# A minibinder interface on a pneumococcal DapH/DapD/GlmU-related protein

The binder covers a surface of short strands and adjoining loops on the DapH/DapD/GlmU-related protein of Streptococcus pneumoniae. Aromatic and aliphatic side chains line this surface, with histidine and lysine in the nearby loops. Every structure and binding outcome described here is a computational prediction, not a measurement.

Target sequence, possibly a single domain: MTIQHHVTLGIKNDDRIIIGENCFIGAYAFILGNVKIGANSKIGAGTIVLHDVPDGSTVVNPVELKALASEANVQ

Starting binder, 76 residues: SNPLSESGMTAADALLNAIAYAKQVKKKYKKKAKDIQKVINELRRILRKLEKTGDEDSAMADGGDALLDLKDVRNN

Predicted complex (target, then binder):
Amino acid sequence: MTIQHHVTLGIKNDDRIIIGENCFIGAYAFILGNVKIGANSKIGAGTIVLHDVPDGSTVVNPVELKALASEANVQ
Amino acid sequence: SNPLSESGMTAADALLNAIAYAKQVKKKYKKKAKDIQKVINELRRILRKLEKTGDEDSAMADGGDALLDLKDVRNN
């Protein structure tokens, strides 16, 4: 599991953030609230994650979470 | 390809993205516009502080707190 610099894991009360194995979380990302990031997922730099991410997903800025099977690492 | 690349990304960029997101939420949740505007104003204040201090750690932490408030507003 790789978490780059300036990643913010923000919770309130009994929130829990669960990050599965073999995930990559890019710099300046926000992971906020009750969120589970599925195994083998990649979170792009600066991404705001507010909802669960399925296994094997790639999520990139600027928007809401998008569950992309393995091929969402392209721009 | 590395969407994980920090090249070109800064805390200021992250805060600008957060402000843009909050503005979209405000348009969608008109009943909560006042509460959402407070979040936007706080994010702007955090950005101005970052520009003066360069303290990216504090900016990200404060930005996260503001975005958590926004998430609570949306959960209505």

Residues belong to the binder unless marked as the target's. In helix 3, E56, D57 and M60 gather around target H6 and Y28, L67 and L68 cover the region around target L32, and D69 and D72 form salt bridges with target K12. The N-terminal loop and helix 1 also reach target Y28, along with target A45, G46 and L50. Each step makes substitutions in the working design, the best so far.

## Helix 3 and its neighbors

Step 1 makes A14F+L67V+D69M. Compared with the starting design, this binder shows a large loss of predicted affinity. Beforehand, A14 grazes target Y28 and F30, L67 rests against target F30, L32 and I48, and D69 pairs with target K12. The variant cannot be placed reliably, so its contacts are unknown. Phenylalanine may crowd the aromatic rings, or valine may fall short of the hydrophobic patch.

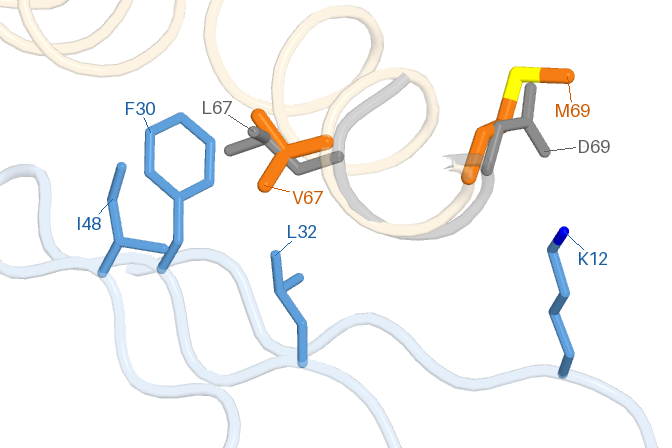
L67V and D69M, overlaid on the earlier pose near target K12, F30, L32 and I48, with old side chains gray, new ones orange and target residues blue. Here and below, any dashes link polar atoms that lie close in one sampled model; the text counts only contacts that most of the models share.

In step 2, owing to D57Y+M60E+K71F, the modelled complex weakens. Y57 touches target H6 without the hydrogen bond that aspartate makes. E60 bonds to that histidine but gives up methionine's contacts with target T8 and F30. F71 stays against target L50 but cannot replace lysine's hydrogen bonds to the target backbone, and E56 stops packing against target Y28. Any of these losses could contribute.

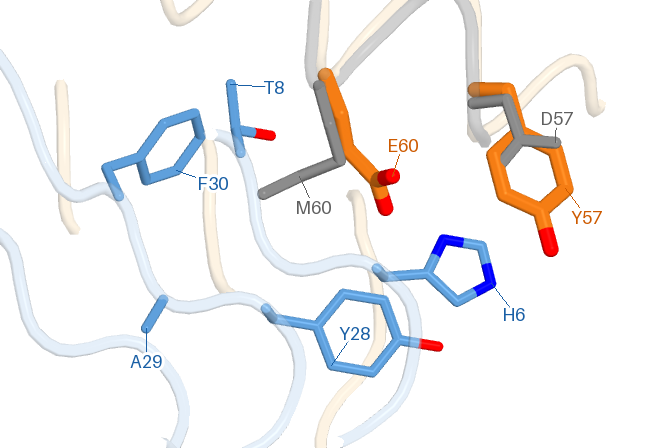
M60E and D57Y beside target H6, T8, Y28 and F30.

Step 3, T10I+E56S+M60I, seems to hurt predicted binding severely, and no dependable pose emerges. T10 only brushes target Y28 in the working design, whereas E56 hydrogen-bonds to it and M60 lies across target H6, Y28 and F30. Short serine and branched isoleucine may follow these rings poorly, although the three effects cannot be separated.

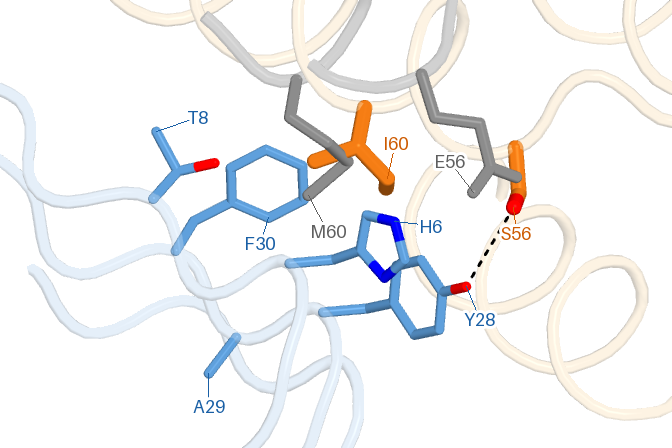
M60I and E56S with target H6, T8, Y28 and F30.

Against the working design, the step 4 binder carrying D69S shows essentially no change in predicted affinity. Serine gives up the salt bridge to target K12, while N17 gains contact with target L65. This bridge appears dispensable, perhaps because D72 pairs with the same lysine.

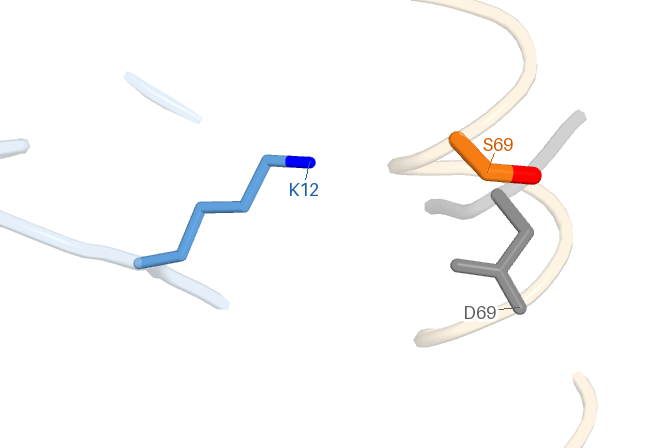
D69S and target K12.

## The N-terminal loop

With P3A+L16I+K26R in step 5, the modelled complex strengthens, and this variant becomes the working design. Position 3 loses its backbone hydrogen bond to target A45, which L4 now makes instead. Positions 16 and 26 have no persistent target contact before or after. Removing proline may let the loop settle differently, but the contacts do not establish the source of the gain.

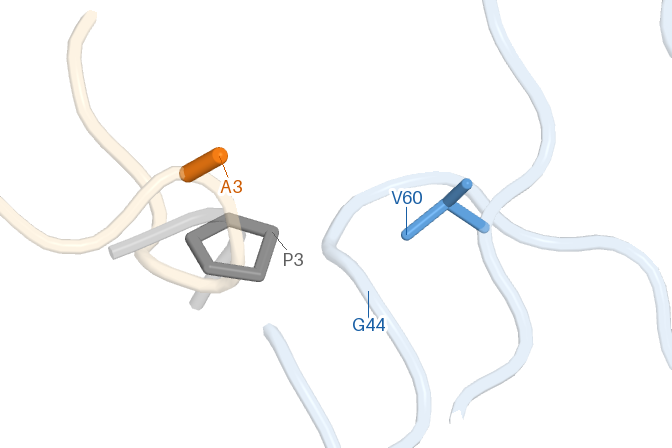
P3A near target G44 and V60.

Step 6, E6S, seems not to matter for predicted binding and is not retained. In the current working design, glutamate only skims target Q4, A27 and A45. Serine settles against target A27, apparently too small a contact to make a difference.

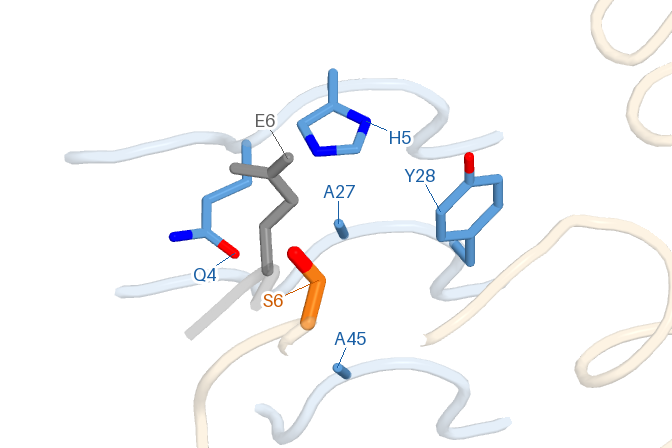
E6S among target Q4, H5, A27 and A45.

## Around the aromatic and aliphatic patch

Relative to the working design, the step 7 binder carrying G64V shows a loss of predicted affinity. Glycine lies just within reach of target T8, F30 and L32, and valine presses against these and target G10. M60 also gains packing with target T8, but L4 and N17 lose their hydrogen bonds to target A45 and G46. Added bulk under helix 3 may shift the binder enough to disturb bonds elsewhere.

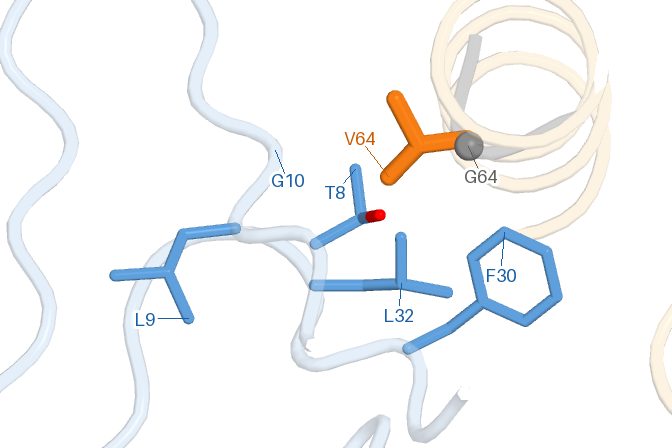
G64V facing target T8, G10, F30 and L32.

In step 8, A18Q weakens the modelled complex greatly. Alanine lightly touches target I48, whereas glutamine reaches target F30. Meanwhile A14 gains packing against target Y28 and E56 loses it. A long polar side chain probably fits poorly in this hydrophobic space and disturbs the arrangement around the tyrosine.

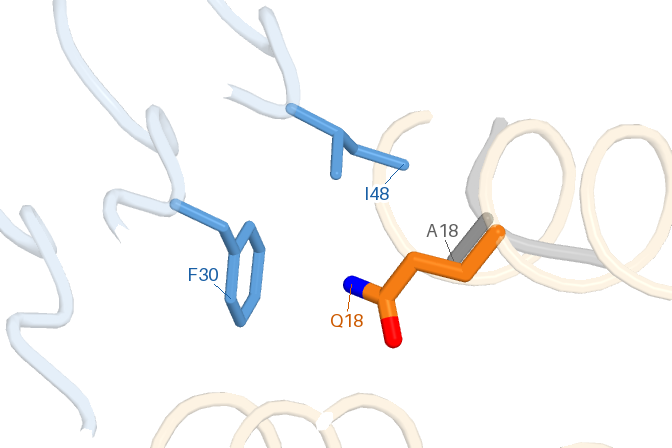
A18Q with target F30 and I48.

Step 9, L4F+Q24A+L67E, appears very damaging to predicted binding, leaving no trustworthy placement. In the working design, L4 contacts target F24, K42 and G44, while Q24 has no lasting partner. Putting a carboxylate where L67 meets target F30, L32 and I48 is a plausible cause, since burying charge is costly, but the larger ring at position 4 may also contribute.

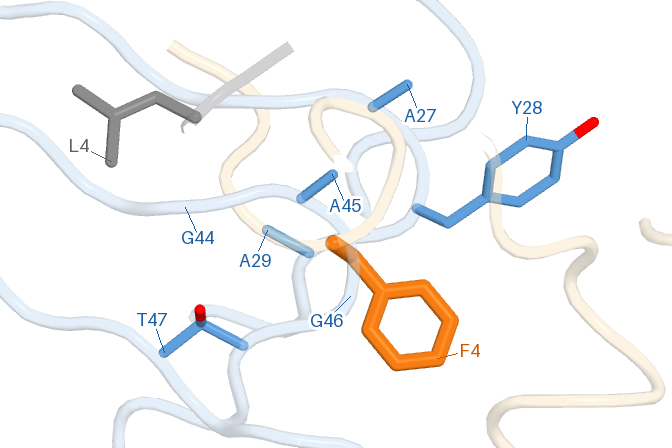
L4F, overlaid on the earlier pose near target A27, Y28, G44 and A45.

Compared with the working design, the step 10 binder carrying A11E shows a large drop in predicted affinity. Alanine sits against target Y28. Glutamate keeps that contact and adds a hydrogen bond to target H6, yet E56 loses both its bond and its packing with the tyrosine, and L4 loses its backbone bond to target A45. The new interaction seems to displace more useful ones.

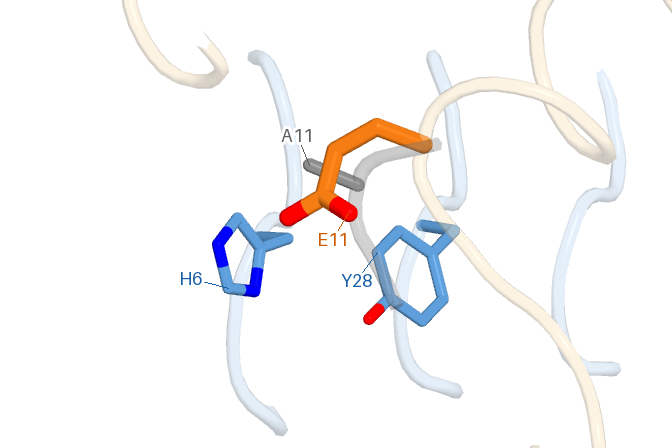
A11E beside target H6 and Y28.

## Helix 1 and the adjoining loop

With A20L+K30P+S58K in step 11, the modelled complex holds about as before, and the set is not kept. Leucine reaches target L68 and A72, where alanine has no regular contact, while positions 30 and 58 remain off the interface. M60 loses its packing with target H6, which may offset the new hydrophobic contact.

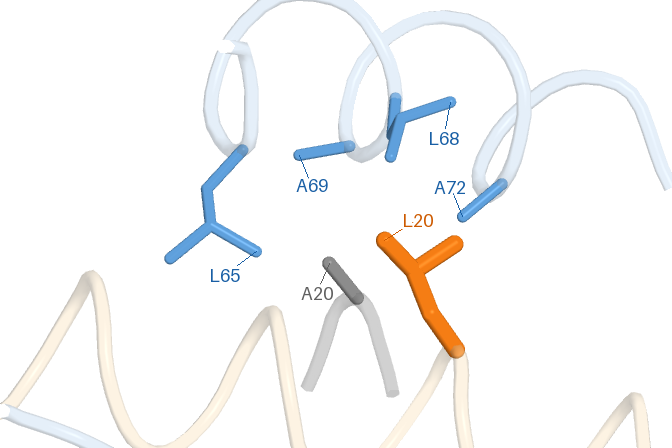
A20L near target L65, L68, A69 and A72.

Step 12, E6S+A14M+D72R, seems to hurt predicted binding. S6 remains peripheral, M14 leans on target Y28 and F30 where alanine only grazes them, and R72 replaces a salt bridge with a positive charge near target K12. N17 also loses its bond to target G46, and Y21 its contact with target I48. Because E6S alone is neutral, repulsion at 72 or crowding at 14 is the likelier cause.

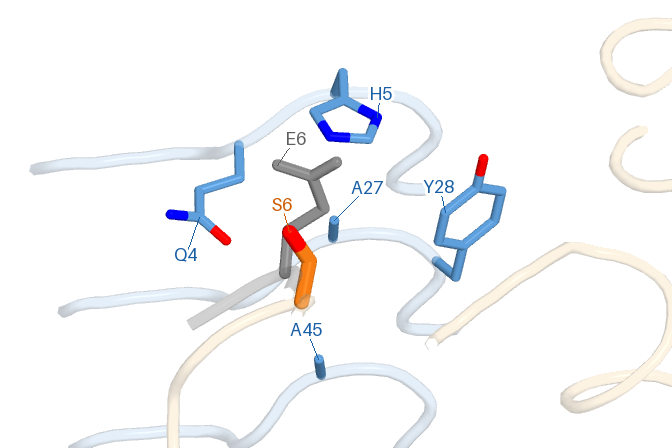
E6S with target Q4, H5, A27 and A45.

Against the working design, the step 13 binder carrying A11F shows a large loss of computed affinity. Phenylalanine extends the contact from target Y28 to target F30, but E56 leaves the tyrosine and bonds to target H6, while D57 loses its bond to that histidine. A charged and an aromatic replacement thus both dislodge E56, suggesting that size is the constraint at position 11.

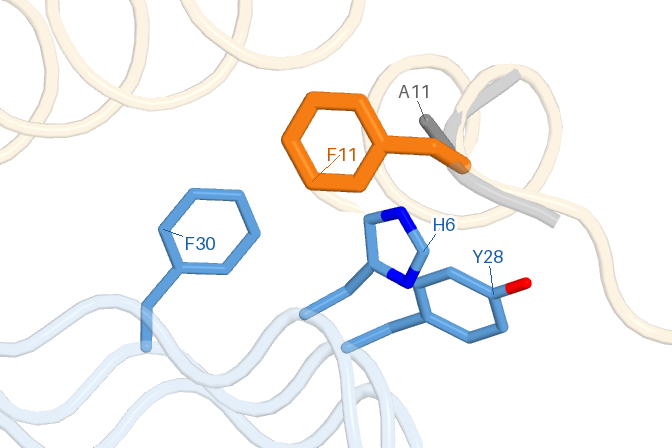
A11F among target H6, Y28 and F30.

After E6K in step 14, the predicted strength of the complex stays much the same, and the working design stands. Of glutamate's faint contacts, lysine retains only that with target A45. Tolerance of both charge reversal and serine suggests that this side chain contributes little.

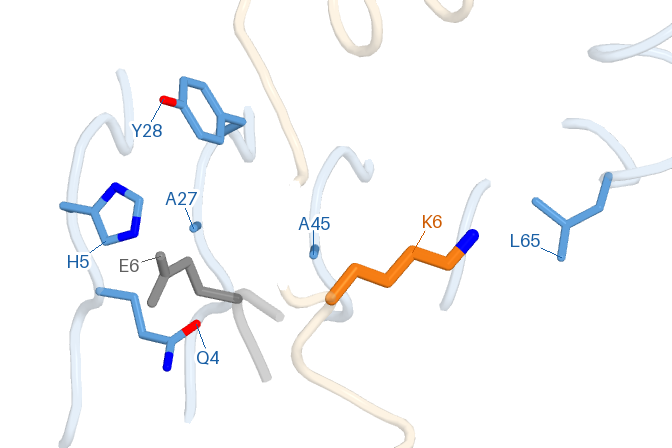
E6K near target Q4, H5, A27 and A45.

## The end of helix 3 and the interface margins

Step 15, N17D+L68D+D72S, appears to harm predicted binding greatly, and the variant has no reliable pose. Aspartate at 17 lacks the amide that can donate a hydrogen bond to the backbone of target G46. Aspartate at 68 puts charge where leucine covers target G10, I11, K12 and L32, and serine at 72 cannot form the salt bridge. Each is a possible cause.

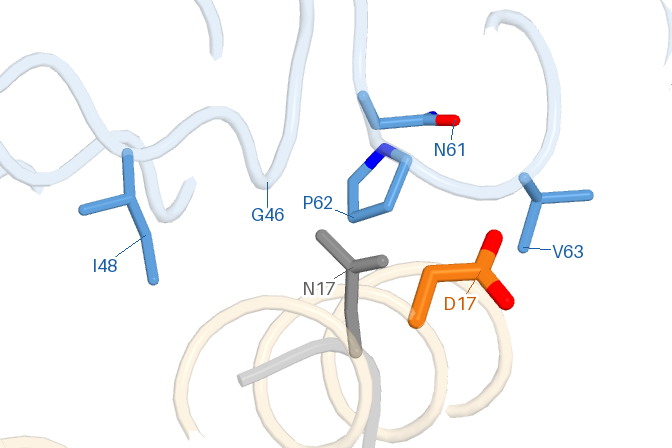
N17D with target G46, I48, N61 and P62.

Relative to the working design, the step 16 binder carrying R74M shows a gain in predicted affinity and is carried forward. Arginine only brushes target L50 and H51, and methionine makes no sustained contact. The gain belongs to this substitution, but the contacts do not explain it.

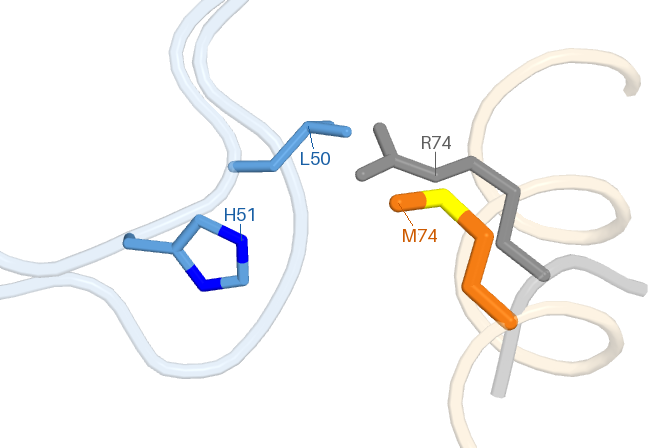
R74M near target L50 and H51.

In step 17, owing to E6S+A20L+N76Q, the modelled complex strengthens, and all three are kept. S6 skims target Q4, H5, A27 and A45, L20 gains contact with target L68, and position 76 stays free of the target. The leucine pairing may help, but E6S alone and A20L in the step 11 combination are neutral, so no single substitution can be credited.

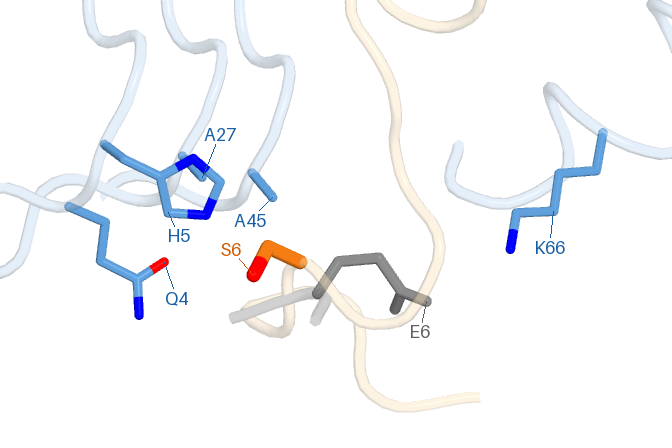
E6S beside target Q4, H5, A27, A45 and K66.

## The target's glycines and their surroundings

Step 18, M9Y+N17V+D57K, seems to impair predicted binding. Tyrosine preserves methionine's contacts with target Y28, A45 and G46. However, V17 loses the hydrogen bond to target G46, and K57 loses the one to target H6. These polar losses probably outweigh a new contact between L20 and target A69.

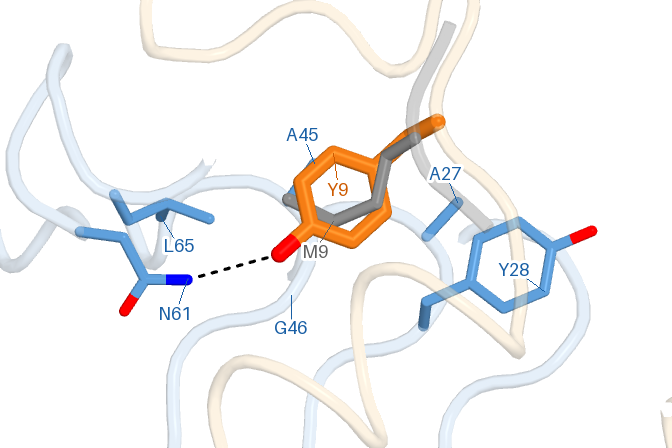
M9Y with target Y28, A45 and G46.

Compared with the working design, the step 19 binder carrying G64Q shows a large loss of predicted affinity. Where glycine makes only glancing contact, glutamine lies against target T8, G10 and L32, and K71 gains contact with target G33. As with valine, added contact accompanies a poorer result, suggesting that helix 3 needs to approach the target closely here.

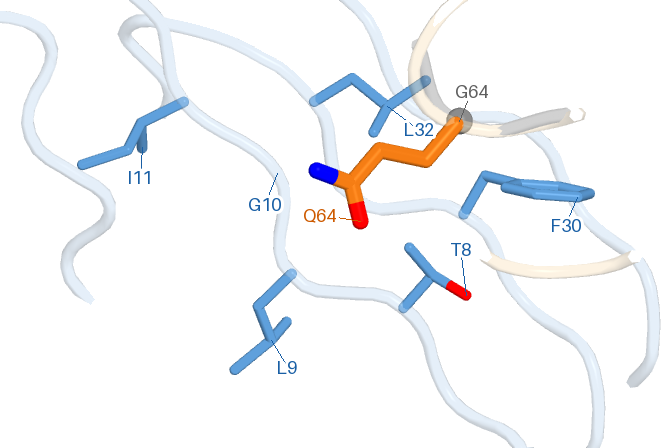
G64Q facing target T8, G10, F30 and L32.

## The interface as a whole

The best design is that of step 17, which is predicted to bind far better than the start. It carries P3A+E6S+L16I+A20L+K26R+R74M+N76Q.

Final sequence: SNALSSSGMTAADALINAILYAKQVRKKYKKKAKDIQKVINELRRILRKLEKTGDEDSAMADGGDALLDLKDVMNQ

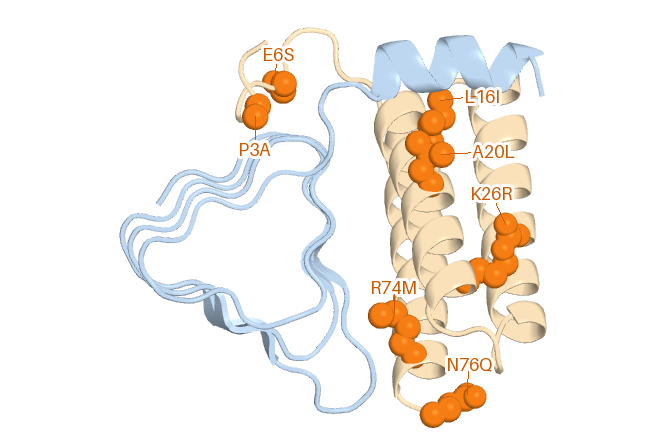
The final complex, with the target pale blue, the binder pale orange and side chains that differ from the start as orange spheres.

The predictions favor preserving the central contacts, since all retained substitutions lie at the margins or off the interface. Hydrophobic side chains cover the target's nonpolar surface: M9 and M60 at target Y28, L67 and L68 around target L32, Y21 at target I48 and L50, and L20 at target L68. Polar partners complete the fit, with E56 bonding to target Y28, D57 to target H6, N17 and K71 to the target backbone, and acidic D72 pairing with target K12. Support for these positions comes from modelled contacts and combined substitutions, so their individual weights are uncertain. Positions 6 and 69 tolerate the single changes tried.

The clearest predicted preference is for small residues at A11, A18 and G64. The models disfavor added bulk there even when it creates contacts, especially if it draws E56 away from target Y28. More tentatively, they favor keeping charge out of positions 60, 67 and 68 and avoiding a positive side chain beside target K12.